# Side-chain swaps in a nanobody against a DUF1257 protein

The target is a DUF1257 domain-containing protein from Thermoproteota.

Target sequence: MVMSHWTVAKVQIKNPNMDLLKKALQIIAKELNVNKVVENYVVHGYRHSQQCQLAIPIRLKYGNGYGVHIDKHGNVNVVVDDHGAPLSSQQFANKLVQYYTALAIMQLAPQLGFQVSQVNELEKGIMIDLVR

Starting nanobody, numbered sequentially along the chain: EVQLQASGGGLVQAGGSLRLSCAASRSIASANSLGWYRQAPGKQRELVASIDILDFTKYPDSVKGRFAISRDNAENTVYLQMNSLKPEDTAVYYCNTRYFSGREFWGQGTQVTVSS

A model of the two together, with the target as the first chain:
Amino acid sequence: MVMSHWTVAKVQIKNPNMDLLKKALQIIAKELNVNKVVENYVVHGYRHSQQCQLAIPIRLKYGNGYGVHIDKHGNVNVVVDDHGAPLSSQQFANKLVQYYTALAIMQLAPQLGFQVSQVNELEKGIMIDLVR
Amino acid sequence: EVQLQASGGGLVQAGGSLRLSCAASRSIASANSLGWYRQAPGKQRELVASIDILDFTKYPDSVKGRFAISRDNAENTVYLQMNSLKPEDTAVYYCNTRYFSGREFWGQGTQVTVSS
Repeated sequence: MVMSHWTVAKVQIKNPNMDLLKKALQIIAKELNVNKVVENYVVHGYRHSQQCQLAIPIRLKYGNGYGVHIDKHGNVNVVVDDHGAPLSSQQFANKLVQYYTALAIMQLAPQLGFQVSQVNELEKGIMIDLVR
Repeated sequence: EVQLQASGGGLVQAGGSLRLSCAASRSIASANSLGWYRQAPGKQRELVASIDILDFTKYPDSVKGRFAISRDNAENTVYLQMNSLKPEDTAVYYCNTRYFSGREFWGQGTQVTVSS
């Protein structure tokens, strides 16, 4: 019996800034010991596939990586066969939202006259310390 | 585990320039902060320059306008251009990477000596 687990997890981001989304993926890739984020990649599992705009290639039991698919309505989804994977699709989606949001805040802060002094990942989120 | 190798230090006359390099064994593209610190004998290690994942930089007033941090993500290397050097800049210079996980890595350091 095949124990594959093709999953799709919604990312709570709409119409993302693609440069920031890629940087957020680069952070997650580092945590997974993957040195690349690729574009236009077909993610597959045992009997499924999905064309994704961005992906983290990683050898998985039945899959070839975590994909990020943005549909025609701007909805963002993580696509992966996550059987035996280091992160579930939902864990990956949660990290993606957290890093993307932190990067968006870091990008906005100087425009509002703040300097980012420290950024820390905590168990419940990412803390960004701002100074003037 | 990220290993950092700083190089480019040496003896230089006041008013001169040096360029420090820091080679990382793994990707620096995803680091939330890359930095150069220095420590003179009997003093605490202090920040000299930092650059974040969005390329925003920070410098203390003591080096602002004279030092410039940069990075080359393709080569996994961080640089510090040091101009208009003063004897007060004499120190061991250390590179540092900090990741969003809170993990932080330090190089061994390279000596910079500025003679009057």

All structures and binding effects described here are computed predictions rather than measurements.

## Y99H

The first candidate puts histidine in place of binder Y99, a CDR3 residue that rests against target K30. Predicted binding is essentially unchanged, and the starting design remains the current lead. H99 has no lasting target contact, binder S30 leaves target Q26, and binder R98 loses its hydrogen bonds to target V119 and N120. These contacts therefore seem dispensable here.

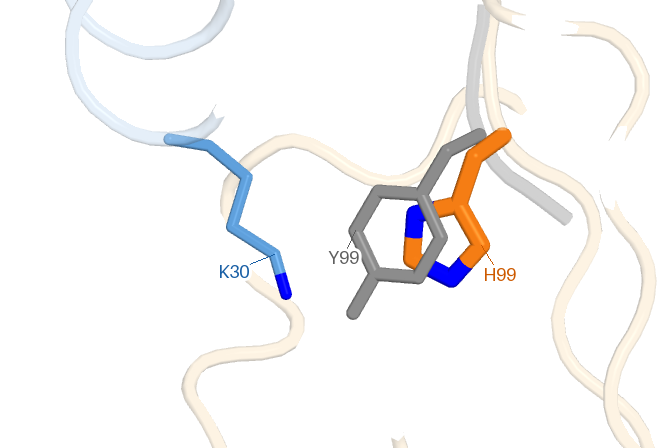
Y99H beside target K30, with the old side chain in gray, the new one in orange and the target in blue. Dashes in these pictures mark polar contacts in a single prediction; the discussion ignores those that don't recur across predictions.

## S30F, I53L and F100Y

This candidate alters each CDR. In the lead, S30 touches target Q26 and I27, and I53 touches target I27 and L103. F100 sits against target I27, Y99 and V119 and shares a backbone hydrogen bond with target E121. Together the swaps are expected to reduce affinity sharply. The model cannot place the nanobody reliably, so contacts offer no explanation and no individual swap can be blamed.

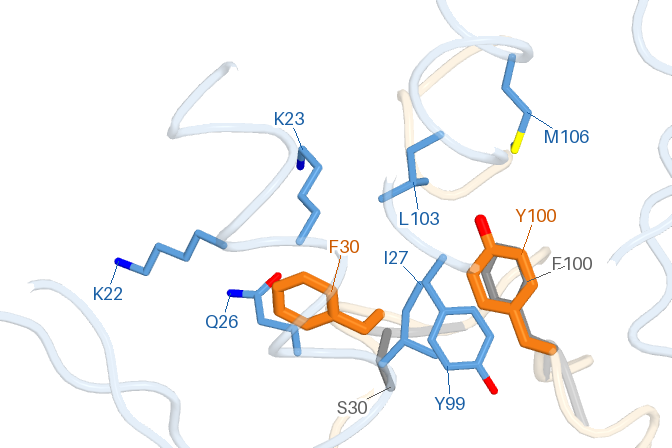
F100Y and S30F overlaid on the lead's pose, near target Q26, I27, Y99 and L103.

## I53V

Binder I53, the CDR2 residue lying against target I27 and L103, is shortened to valine. The candidate is a poorer predicted binder and is set aside. Its position on the target is uncertain, but the extra carbon of isoleucine may be needed to reach these hydrophobic helix residues.

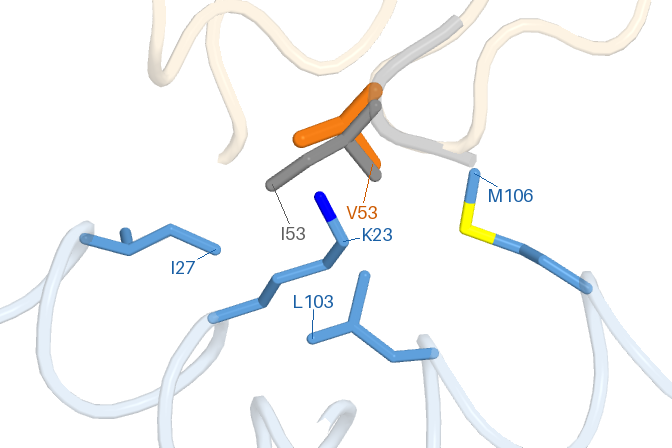
I53V with target K23, I27, L103 and M106.

## N32V

In CDR1, valine replaces N32, which hydrogen bonds to the backbone of target V119. The swap is expected to enhance affinity, and this candidate becomes the current lead. V32 nestles against target M106 and V119, while binder F100 gains target I126 and binder S30 loses target Q26. A nonpolar side chain probably gains more by covering methionine and valine than asparagine gains from its hydrogen bond.

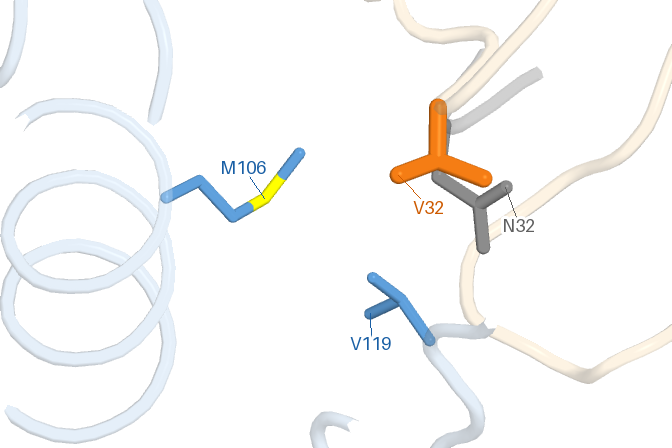
N32V with target M106 and V119.

## L54V

Binder L54 in CDR2, which contacts target K23, L103, M106 and Q107 in the current lead, becomes valine. Predicted binding is stronger, so the swap is carried forward with N32V. V54 lets go of K23 but keeps the other partners, and binder I53 now reaches target M106. The shorter side chain may let the loop settle more closely against the helix.

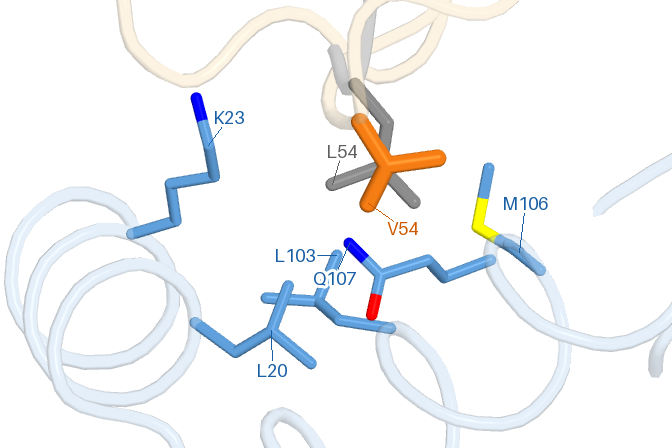
L54V among target L20, K23, L103, M106 and Q107.

## R98L

Leucine replaces binder R98, a CDR3 residue hydrogen bonded to target N120 and the backbone of target V119 in the starting design. By the model, this candidate is much less likely to bind. L98 makes no consistent contact with the target. A long polar side chain may suit the edge of this strand, although the same bonds vanish without penalty in Y99H, so their loss alone does not explain the result.

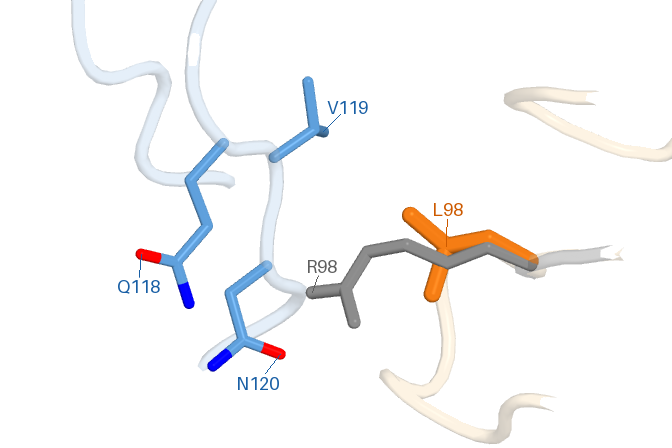
R98L beside target Q118, V119 and N120.

## D52E

Binder D52 in CDR2 touches target M106, and glutamate keeps its charge while adding a methylene group. Predicted binding is far weaker. No dependable model of the complex emerges, which leaves the cause open. One possibility is that the short aspartate supports the shape of the loop in a way that glutamate cannot.

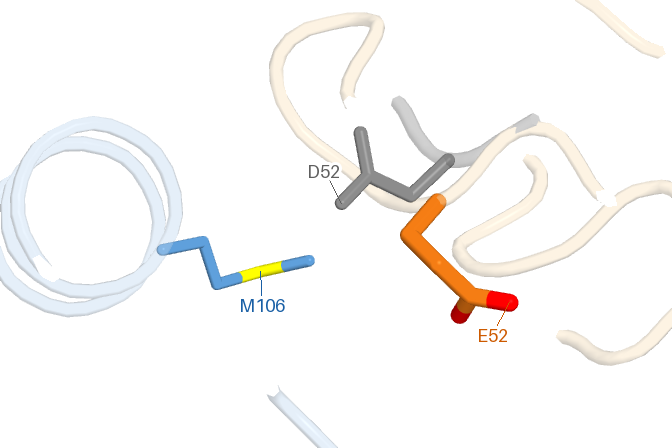
D52E superimposed on the lead's pose, next to target M106.

## S30Y, V54L and F56I

Here leucine returns to position 54 alongside swaps at 30 and 56. In the current lead, S30 meets target I27 and K30, V54 meets target L103, M106 and Q107, and F56 lies on target P110. The combination is a poorer predicted binder and is dropped.

Y30 touches target Q26 and K30, L54 regains target K23, and I56 stays on P110. Binder I53 leaves target L103 and M106 and trades its backbone hydrogen bond to K23 for a packing contact. Added bulk at 30 or 54 may displace it, though the effects cannot be separated.

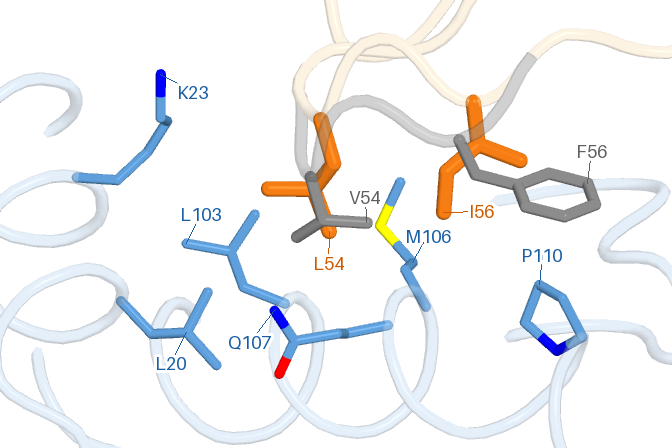
V54L and F56I with target K23, L103, M106, Q107 and P110.

## S30A, V32L and F56Y

These swaps affect binder S30, next to target I27 and K30; binder V32, on target M106 and V119; and binder F56, on target P110. The result is a better predicted binder, and all three enter the current lead. Each new side chain keeps its predecessor's partners, while binder F100 loses its backbone hydrogen bond to target E121. Fuller coverage of the same nonpolar surface is a plausible reason, but the contacts do not single out any swap.

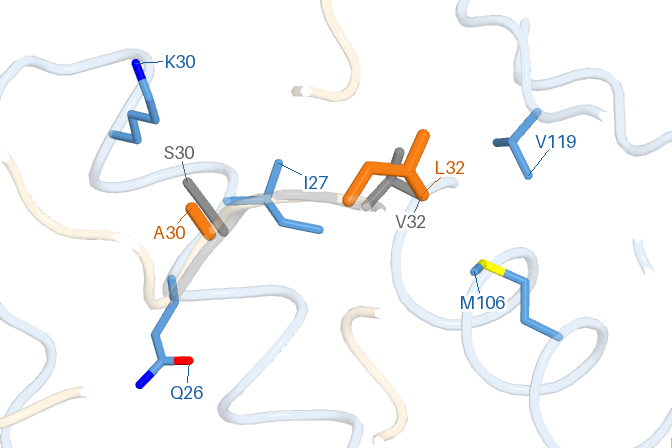
S30A and V32L with target Q26, I27, K30, M106 and V119.

## R26I

Binder R26 in CDR1, which has no stable target partner in the current lead, becomes isoleucine. The model finds this candidate more likely to bind, and it takes over as lead.

I26 leans on target K30, and binder A30 loses target I27. Binder Y56 now touches target Q107 and hydrogen bonds to its backbone. Isoleucine probably suits the hydrocarbon stem of the lysine, and removing a positive charge nearby may also help.

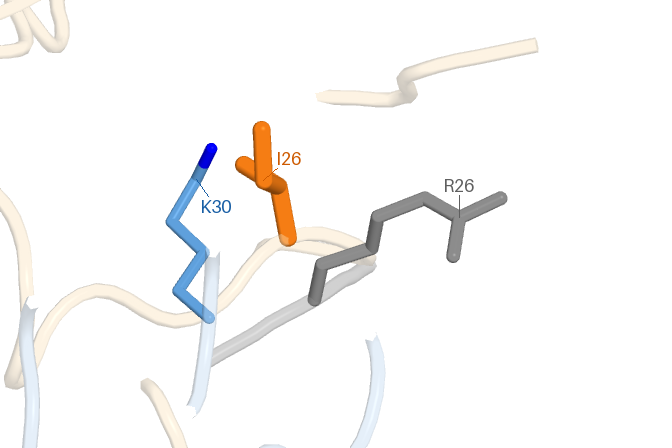
R26I beside target K30.

## V54H, Y56D and F100L

In the current lead, V54 contacts target L103, M106 and Q107, and Y56 contacts target Q107 and P110. F100 lies among target I27, Y99, V119 and I126 and again has its backbone bond to target E121. Swapping them for histidine, aspartate and leucine is expected to reduce affinity greatly. The model settles on no clear binding arrangement. Polar groups may be costly on this largely nonpolar surface, but losing the ring at 100 could also contribute.

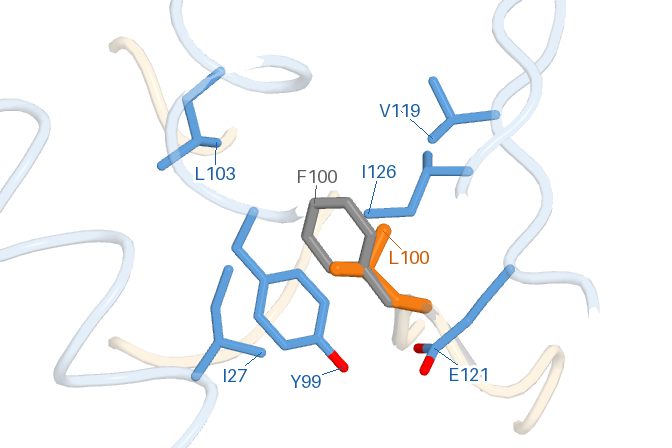
F100L laid over the lead's pose, among target I27, Y99, L103, V119, E121 and I126.

## K58N

Asparagine replaces binder K58, a CDR2 residue that hydrogen bonds to the backbone of target V116. Expected affinity stays about level, and the lead keeps its lysine. The shorter N58 has no persistent target contact. The bond apparently adds little, perhaps because water satisfies the same groups about as well.

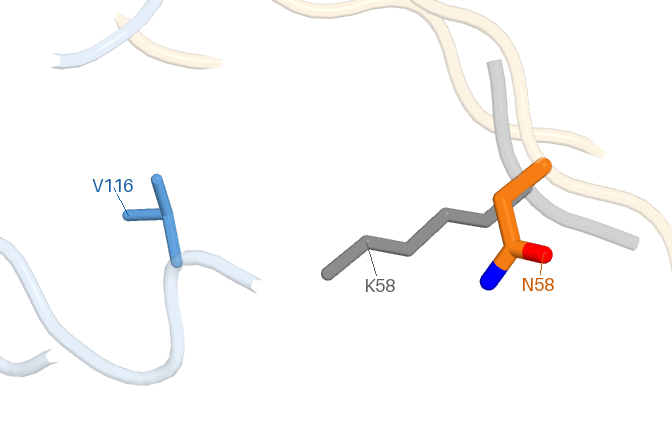
K58N near target V116.

## Y56N

Binder Y56, which rests on target Q107 and P110 and hydrogen bonds to the Q107 backbone, becomes asparagine. The candidate is a comparable predicted binder, and the lead is unchanged. N56 bonds to the backbone of target M106 instead, and the salt bridge between binder D55 and target K23 disappears. The new bond may offset these losses, and an aromatic ring seems optional here.

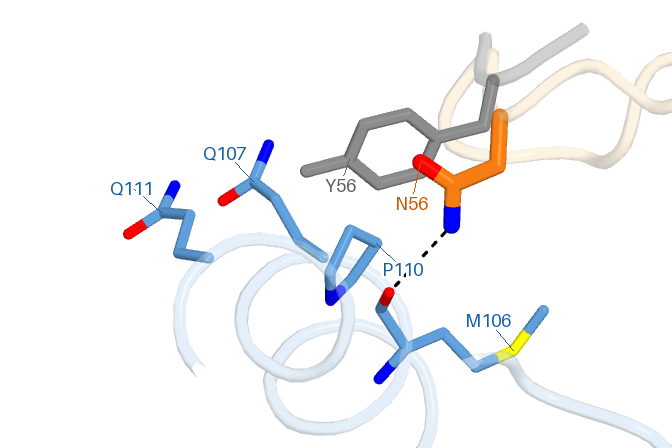
Y56N with target M106, Q107, P110 and Q111.

## F100Y

This swap adds a hydroxyl to binder F100, whose ring is surrounded by target I27, Y99, V119 and I126. The candidate is a far poorer predicted binder. Y100 still touches I27, V119 and I126 but loses target Y99 and the backbone bond to target E121. The pocket probably has neither room nor a polar partner for the hydroxyl, forcing the residue to shift.

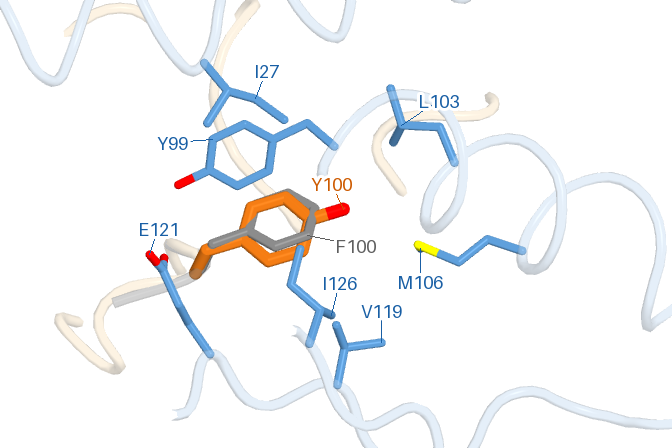
F100Y among target I27, Y99, L103, M106, V119, E121 and I126.

## F100L

Leucine now replaces F100 with no accompanying swaps, removing the ring from the same pocket between the target's helices and strands. Predicted binding is weaker, so phenylalanine stays. L100 touches target Y99, E121 and I126 but loses I27, V119 and the backbone bond, and binder Y56 separates from target Q107. Hydrophobicity alone appears insufficient, since leucine does not span the pocket as the ring does.

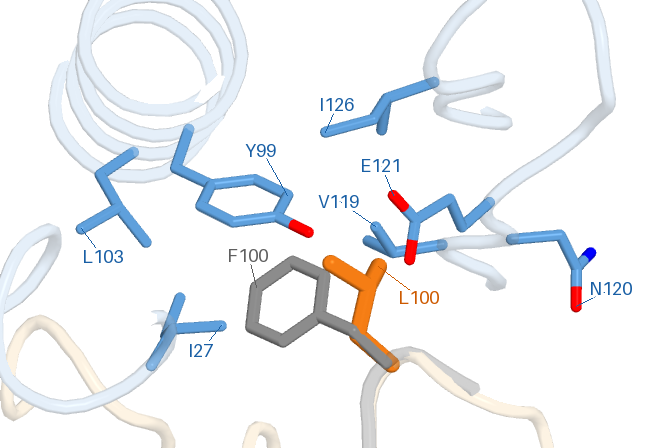
F100L among target I27, Y99, V119, E121 and I126.

## S101I

Binder S101 in CDR3, which only grazes target E121, becomes isoleucine. The swap is expected to reduce affinity and is not kept. I101 makes just glancing contact with target E31 and E121. A hydrophobic group may be poorly suited to these acidic neighbors, although such faint contacts explain little.

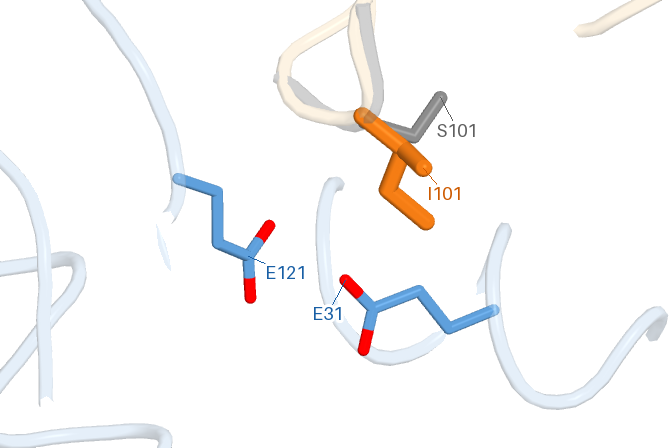
S101I near target E31 and E121.

## L32F

Phenylalanine takes the place of binder L32, which covers target M106 and V119. This candidate is less likely to bind, by the model, and leucine is retained. F32 keeps V119 but loses M106, and binder F100 loses target I126. Binder A29 and I53 gain packing against target Q26 and K23, respectively. The pattern suggests that the ring is too bulky and tilts the nanobody.

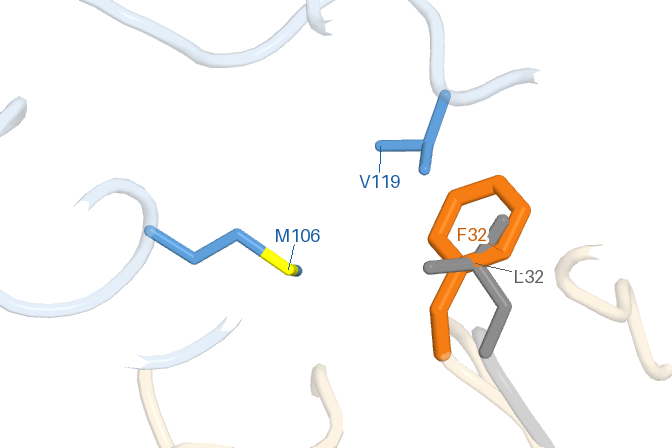
L32F with target M106 and V119.

## I53R

Arginine replaces binder I53, which lies against target I27, L103 and M106 and hydrogen bonds through its backbone to target K23. Predicted binding is much weaker, and the model gives no trustworthy placement. A long, charged side chain is probably hard to bury in this hydrophobic patch.

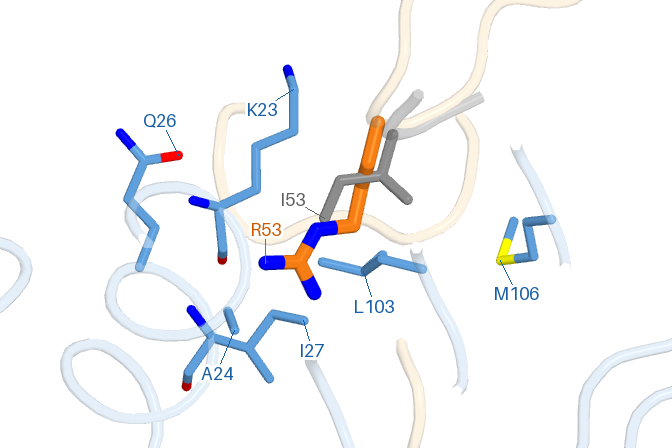
I53R overlaid on the lead's pose, with target K23, I27, L103 and M106.

## The resulting design and what the predictions favor

The best design overall is the lead established by R26I. It differs from the start by R26I, S30A, N32L, L54V and F56Y, and it is a far better predicted binder with a confidently modelled interface.

Final sequence: EVQLQASGGGLVQAGGSLRLSCAASISIAAALSLGWYRQAPGKQRELVASIDIVDYTKYPDSVKGRFAISRDNAENTVYLQMNSLKPEDTAVYYCNTRYFSGREFWGQGTQVTVSS

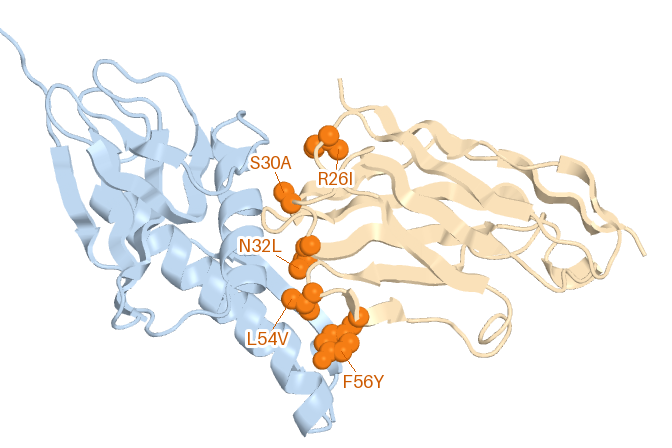
The whole complex, with the target in pale blue, the binder in pale orange and the side chains that differ from the start as orange spheres.

The predictions favor closely fitted nonpolar side chains on the surface formed by target I27, Y99, L103, M106, V119 and I126. Binder positions 32, 53, 54 and 100 carry this interface. Position 100 prefers phenylalanine to tyrosine or leucine, position 53 prefers isoleucine to valine or arginine, and position 54 prefers valine to leucine. Position 32 suits an aliphatic residue, either valine or leucine, better than asparagine or phenylalanine.

Around this core, the model favors isoleucine at binder position 26, against target K30, and the retention of binder D52, R98 and S101. Binder A30 and Y56 are supported only as part of a combined change. Positions 56, 58 and 99 each tolerate a smaller polar residue with little predicted effect.

The changes to avoid, according to the predictions, are a charge at 53, a hydroxyl on the ring at 100, an aromatic ring at 32, a longer acid at 52 and leucine at 98. Aromatic residues at 30 also warrant caution, though they appear only in candidates with other swaps.